A lone phenylalanine, one residue from the C-terminus, marked one end of a largely hydrophobic site on the target, a winged helix-turn-helix transcriptional regulator from Larkinella insperata. A three-helix minibinder of 70 residues was varied against this site. None of the binders was made or assayed, and all structures and binding effects were predicted.

Target sequence: MMPELEETGKENIPIELTIKKAVEVICGKWRLVIVHLLRDKTLRYGEIKRLMPGISEKVLVHELKQLVELGMVEKQSYGEVPPRVEYRLNEKGRTVLPVIDLLGQVGKVFI

Starting binder: SISPAQRRQARALLRPAIDLIAAIFGLSPRQGRRILRILMRELRDFLRDNGADTDDFDEFFEEFFGDEDQ

Co-folded model of the target and the binder:
């Protein structure tokens, strides 16, 4: 009895998300920062980049793509010229915020 | 070194974090604990990078996570 094969679209395709994959999405300096920045805001790519001066463009594009693929962040393209792309947390992404808050509280115990 | 009160406080925060992580990702509590272990290492690195002495953190980490099969 393996619910993990839940017949998703990879129905006959294994879930690509392993424990390591899921953790890599929410772990690490960049991903938690991105989730934190989107906490109560919809932001354009350029705005996120400016708020994260230590990240390269290649890394930021990769991080955002991963968060979108994992269903944590929504990407909205308006189809304009020039194109306007915005990012926001979706409902699933917002469920991670209490974990971020708990980790912050744990950190305070040890400062 | 970490006081007994700080130790209790950290444990009280981490136990619900395990269940929450497991619920978010549709995982067992044991899998959620493994994810939390990784997140705690990232937190340790963050604390160290910002100038904190991590000796108390490391002591707590081994106590809390050292009970699993390694």

Each step made replacements in the reference, the best binder up to that point, and was judged against it.

## Step 1: I35K and I38T

Together, I35K and I38T brought a large predicted loss. Both isoleucines lay in binder helix 2, with I35 against target I19 and I38 against target V23. The variant could not be placed reliably, plausibly because a charge and a small polar group suited this nonpolar patch poorly. The starting binder remained the reference.

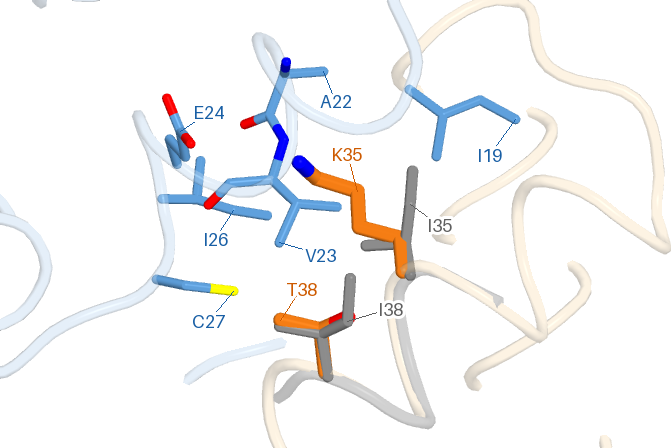
I35K and I38T, laid onto the earlier pose near target I19, A22, V23 and C27, with old side chains gray, new ones orange and target residues blue. Here and below, any dashes link polar atoms that lie close in one sampled model; the text counts only contacts that most of the models share.

## Step 2: Q31K and F57H

Predicted binding was weaker with Q31K and F57H, and neither was kept. In helix 2, binder position 31 moved its contact from target I19 to I15. In helix 3, H57 still met target F110, although binder A10 no longer did, and binder L47 reached target I111. The more polar histidine may have been a poorer partner for phenylalanine, but the lysine could also have contributed.

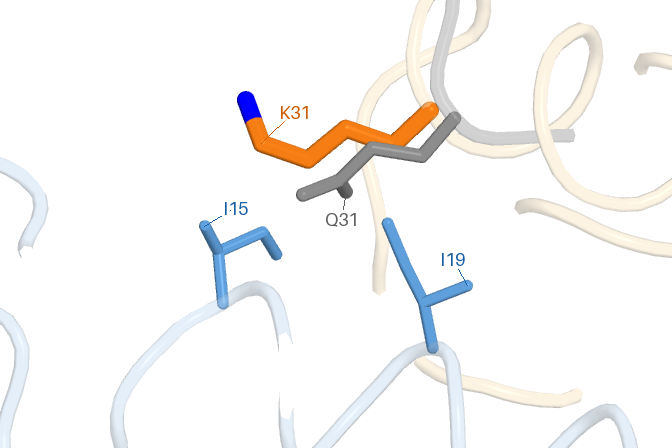
Q31K beside target I15 and I19.

## Step 3: A17L and E42D

The variant carrying A17L and E42D scored above the reference and took its place. In binder helix 1, A17 had only grazed target L102, whereas leucine reached V99, L102 and L103, apparently filling a hydrophobic gap. In helix 2, E42 had rested on target C27, while the shorter aspartate hydrogen-bonded to the backbone of G28 in the same loop. Either change could have produced the predicted gain.

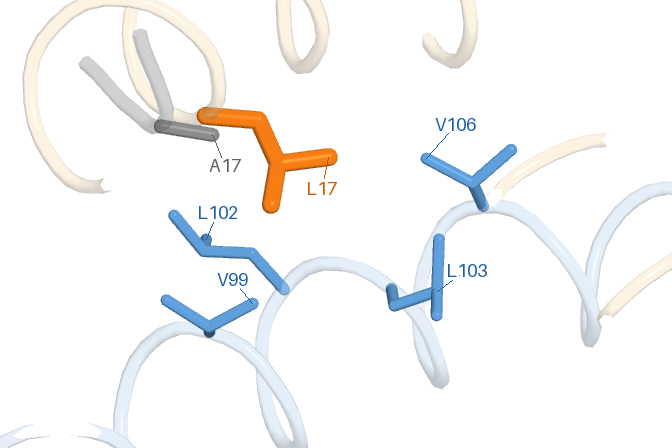
A17L among target V99, L102, L103 and V106.

## Step 4: L20Q and E68D

L20Q and E68D left predicted binding about level and were not adopted. Glutamine in binder helix 1 kept the leucine's contact with target P98 but lost V99, while position 68 in helix 3 had no stable partner in either form. Position 20 thus appeared to lie at the rim, where a polar group could remain solvated.

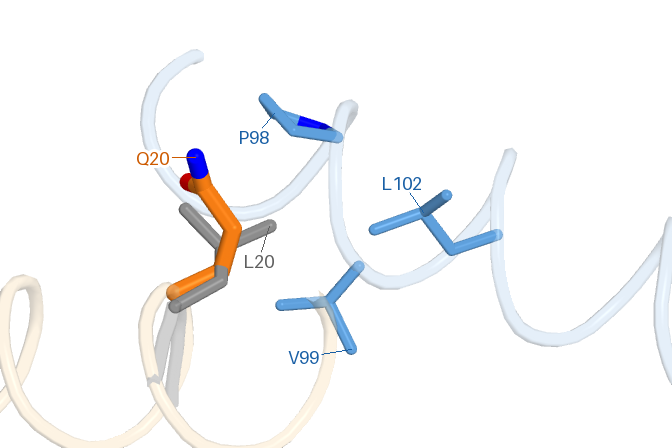
L20Q next to target P98, V99 and L102.

## Step 5: F25P and L39F

F25P with L39F was predicted to diminish binding sharply, so the reference stood. Binder F25, at the end of helix 1, had covered target A22, V25 and I26, and binder L39 in helix 2 had met I26 and C27. No dependable pose emerged. Proline removed a broad aromatic surface and may have distorted the helix, while phenylalanine may have crowded the space around position 39.

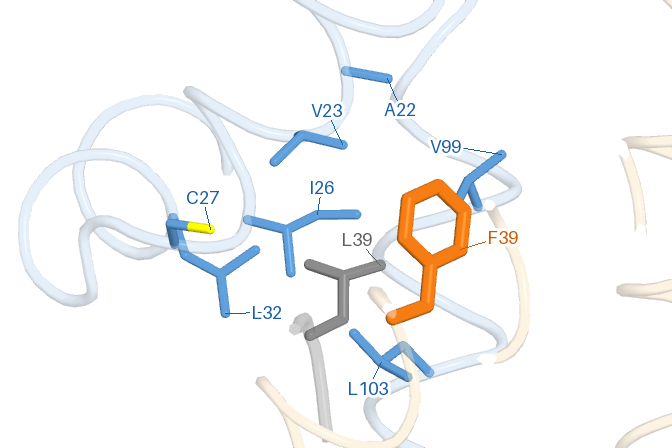
L39F with surrounding target residues, including I26, C27, L32 and L103.

## Step 6: I21V and F57D

A large predicted loss followed I21V and F57D, and both were discarded. In binder helix 1, I21 had bridged target I26 and V99, but the shorter valine reached only I26. Binder D57 stayed against target F110, setting a carboxylate where an aromatic ring had been. Looser packing and the cost of partly burying a charge were both plausible causes.

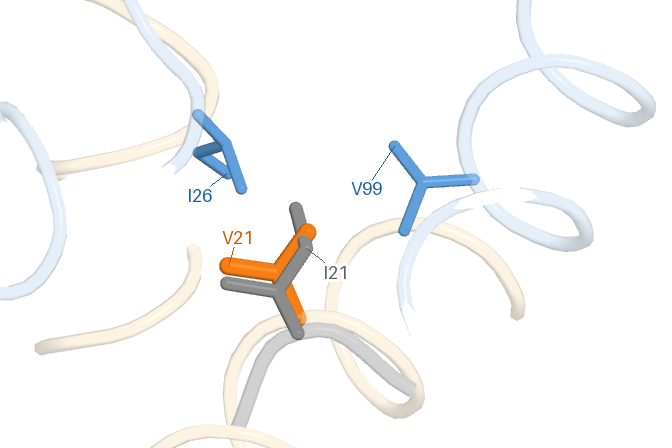
I21V with target I26 and V99.

## Step 7: L17K and L47F

With L17K and L47F, the design was far less likely to bind, by the model, and was dropped. Binder L17 had nestled among target V99, L102 and L103, and L47 in binder helix 2 had touched target I111. The variant had no well-defined placement. A lysine within that hydrophobic cluster seemed the likelier problem, although the bulkier residue at 47 was not tested separately.

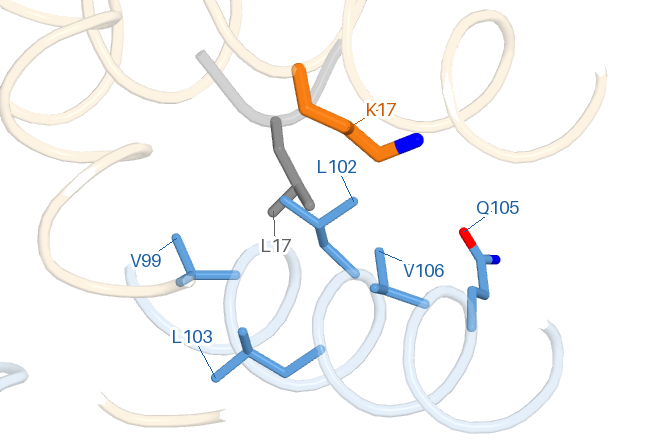
L17K near target V99, L102, L103, Q105 and V106.

## Step 8: I2V, L20K and Q31E

The combination of I2V, L20K and Q31E scored about even with the reference, which was retained. All three kept their target partners: V109 and F110 for position 2 in the binder's N-terminal loop, P98 and V99 for position 20, and I15 and I19 for position 31. Lysine and glutamate probably packed through their methylene groups and left their charges in solvent.

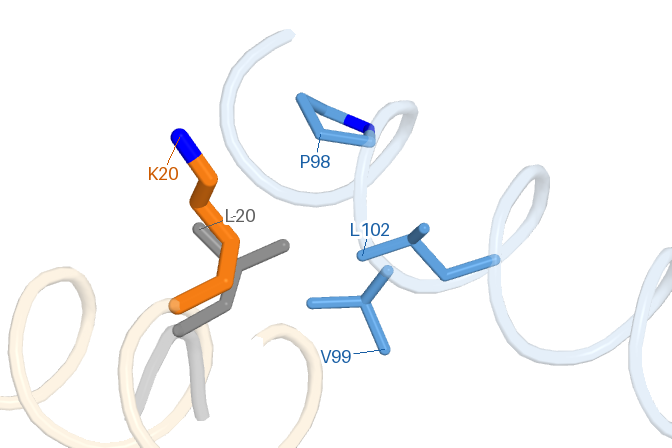
L20K alongside target P98, V99 and L102.

## Step 9: R15D, G32A and F46L

R15D, G32A and F46L gave a large predicted gain, and all three entered the reference. In binder helix 2, F46 had made no lasting target contact, but leucine settled against target K29 and V33. Nearby, binder L39 added target L32 and L103, suggesting that the helix was seated more closely.

Binder positions 15 (helix 1) and 32 (helix 2) stayed off the interface. Alanine favors a helix more than glycine does and may have helped indirectly, so the gain could not be assigned to leucine alone.

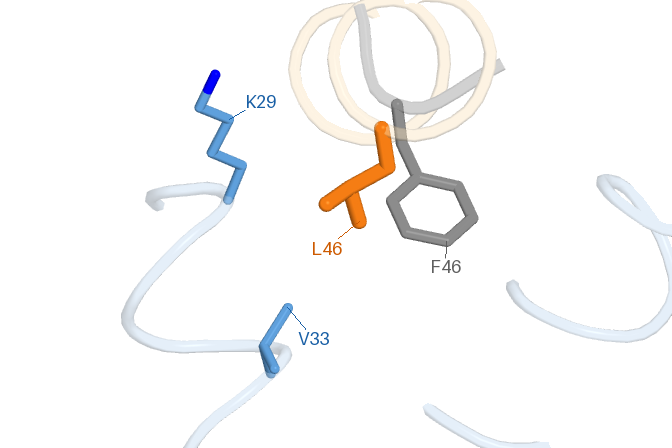
F46L beside target K29 and V33.

## Step 10: F25N and L43I

Predicted binding was much weaker after F25N and L43I, which were set aside. Binder N25 retained target A22 but gave up V25 and I26. In helix 2, binder I43 retained target L103 but gave up V106 and G107. The small amide evidently covered less nonpolar surface than the ring, and the β-branched isoleucine seemed to lack leucine's reach.

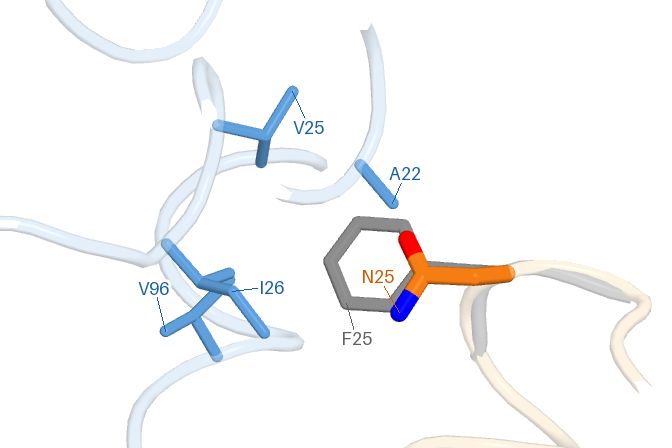
F25N with target A22, V25, I26 and V96.

## Step 11: I2L, D42E and L46F

A variant with I2L, D42E and L46F scored below the reference and was not carried forward. Restoring binder F46 removed the contacts with target K29 and V33, consistent with a role for leucine in step 9. Binder E42 kept the hydrogen bond to the target G28 backbone, showing that this bond did not require aspartate, but it traded K29 and L32 for C27. Binder L2 lost target V109 and only brushed F110.

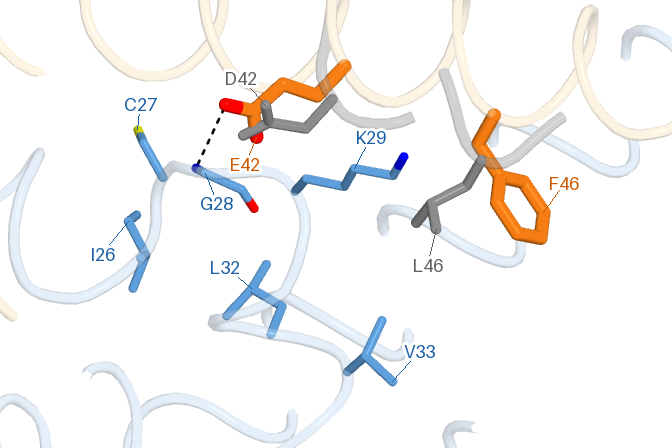
D42E and L46F near target C27, G28, K29, L32 and V33.

## Step 12: I35V, L46I and D67G

No appreciable predicted change came from I35V, L46I and D67G, and the reference stayed. Binder position 35 switched from target A22 to I19, while binder I46 kept target K29 and V33 and added L32. Position 67 in helix 3 remained without a steady partner. Compact aliphatic side chains therefore seemed exchangeable at 35 and 46.

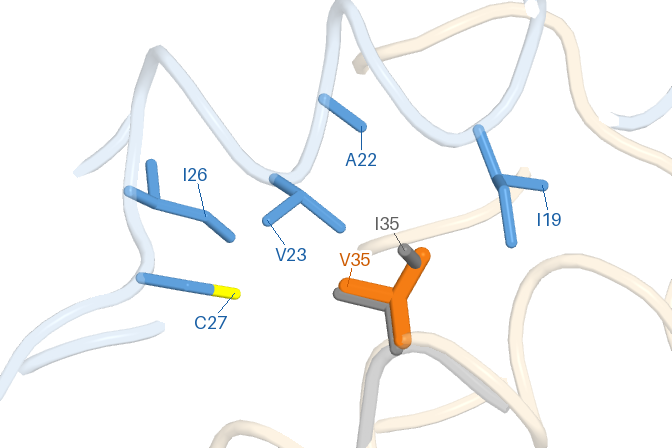
I35V among target I19, A22, V23, I26 and C27.

## Step 13: L13Q, L14Y and L46E

L13Q, L14Y and L46E made the design much less likely to bind, by the model, and were rejected. In binder helix 1, L13 had lain on target Q105 and V106, with L14 just skimming V106. The variant could not be positioned with confidence. Although binder E46 might in principle have paired with target K29, losing three leucines probably cost hydrophobic packing, either at the interface or within the binder.

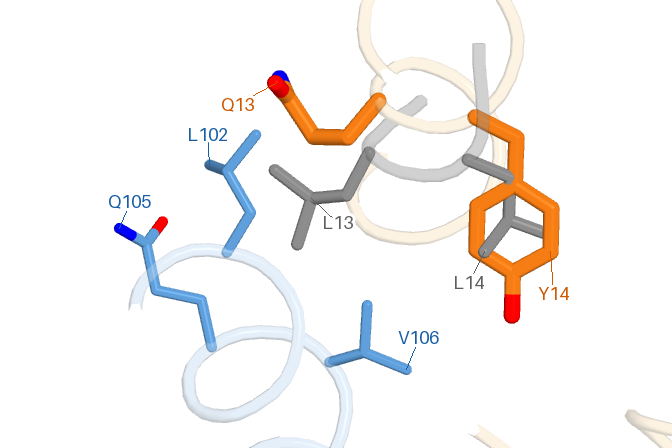
L13Q and L14Y, laid onto the earlier pose beside target L102, Q105 and V106.

## Step 14: P16S, L39F and L47I

The design with P16S, L39F and L47I scored far below the reference and was abandoned. Position 16 in binder helix 1 stayed marginal to target L102, and binder position 47 shifted from target G107 to F110 and I111. Binder F39 held target I26, C27 and L103, but both it and binder D42 lost L32. As in step 5, the ring may have been too bulky, though neither step isolated it.

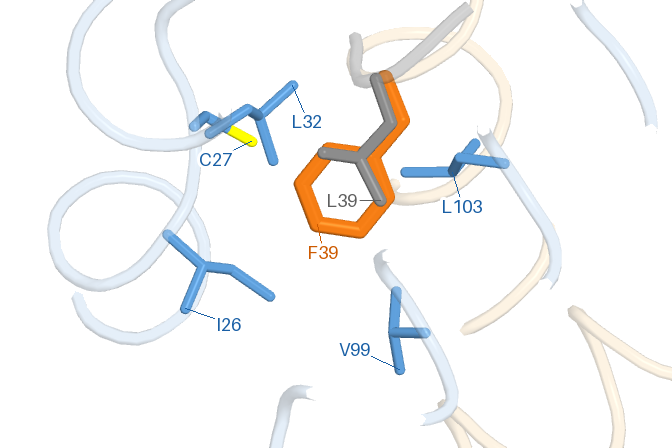
L39F amid target I26, C27, L32, V99 and L103.

## Step 15: I2V, L20Q and G66A

Predicted binding was essentially unchanged by I2V, L20Q and G66A, so none was adopted. Binder V2 again preserved the contacts with target V109 and F110. Binder Q20 kept target P98 while losing L102, and position 66 in helix 3 stayed off the interface. The tolerance at positions 2 and 20 echoed steps 4 and 8.

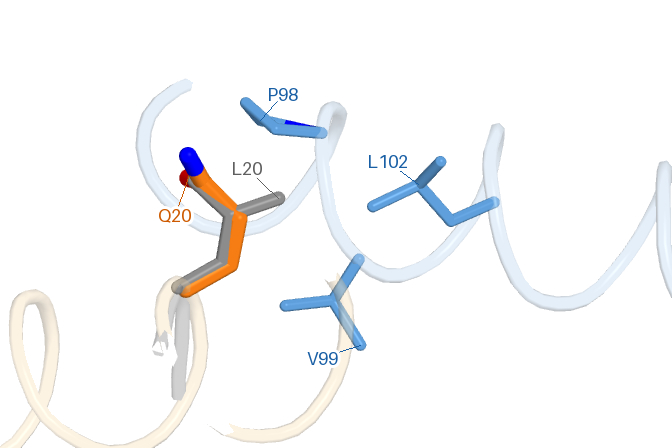
L20Q near target P98, V99 and L102.

## Step 16: I2F, I35M and F60W

I2F, I35M and F60W were predicted to diminish binding, and the reference was kept. Binder F2 retained target V109 and F110, binder M35 spread from target A22 to I19, I26 and C27 as well, and W60 in helix 3 added target V106 to F110. These broader contacts did not explain the result. Elsewhere, binder L43 lost target L103 and binder D56 lost target F110, so the larger side chains may have displaced their neighbors.

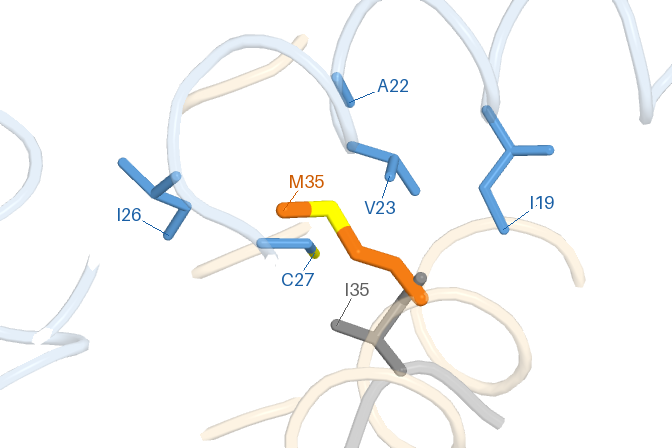
I35M with target I19, A22, V23, I26 and C27.

## The final design

The best design came from step 9. It carried R15D, A17L, G32A, E42D and F46L, and its predicted binding was much stronger than that of the starting binder.

Final binder: SISPAQRRQARALLDPLIDLIAAIFGLSPRQARRILRILMRDLRDLLRDNGADTDDFDEFFEEFFGDEDQ

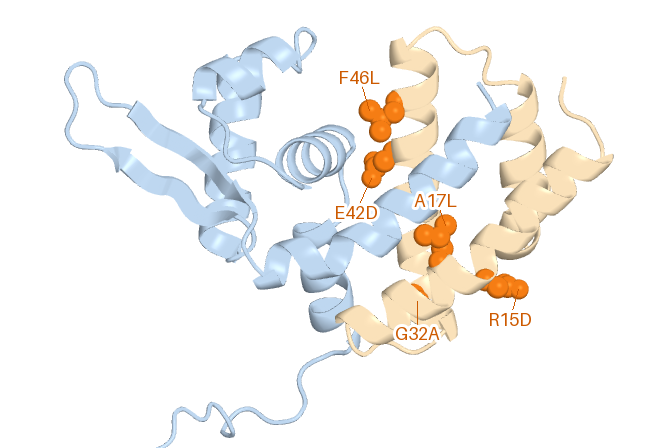
The final complex, with the target pale blue, the binder pale orange and side chains that differ from the start as orange spheres.

## What the predictions favored

The predictions favored a continuous nonpolar face spanning two target helices, I15 to I26 and T95 to F110. In the best design, binder L13, L17, I21 and L43 supplied aliphatic packing from target V99 to G107. Binder F25 covered target A22, V25 and I26, binder L39 bridged the two helices, and binder F57 and F60 gave target F110 aromatic partners. Around the target's G28 loop, the preferred arrangement combined a backbone hydrogen bond from binder D42 with leucine or isoleucine at 46, while binder D49 formed a salt bridge with target K29.

The model tolerated isoleucine or valine at binder positions 2 and 35, glutamine or lysine at 20, and glutamate at 31. It disfavored variants with charges at 17, 35, 46 or 57, polar residues at 13, 25 or 38, reduced reach at 21 or 43, or extra bulk at 39, 46 or 60. Because replacements always came in groups, these assignments were inferences. Taken together, the predictions favored closely fitting hydrophobic side chains at the center, with polar groups kept to the rim or given a specific partner.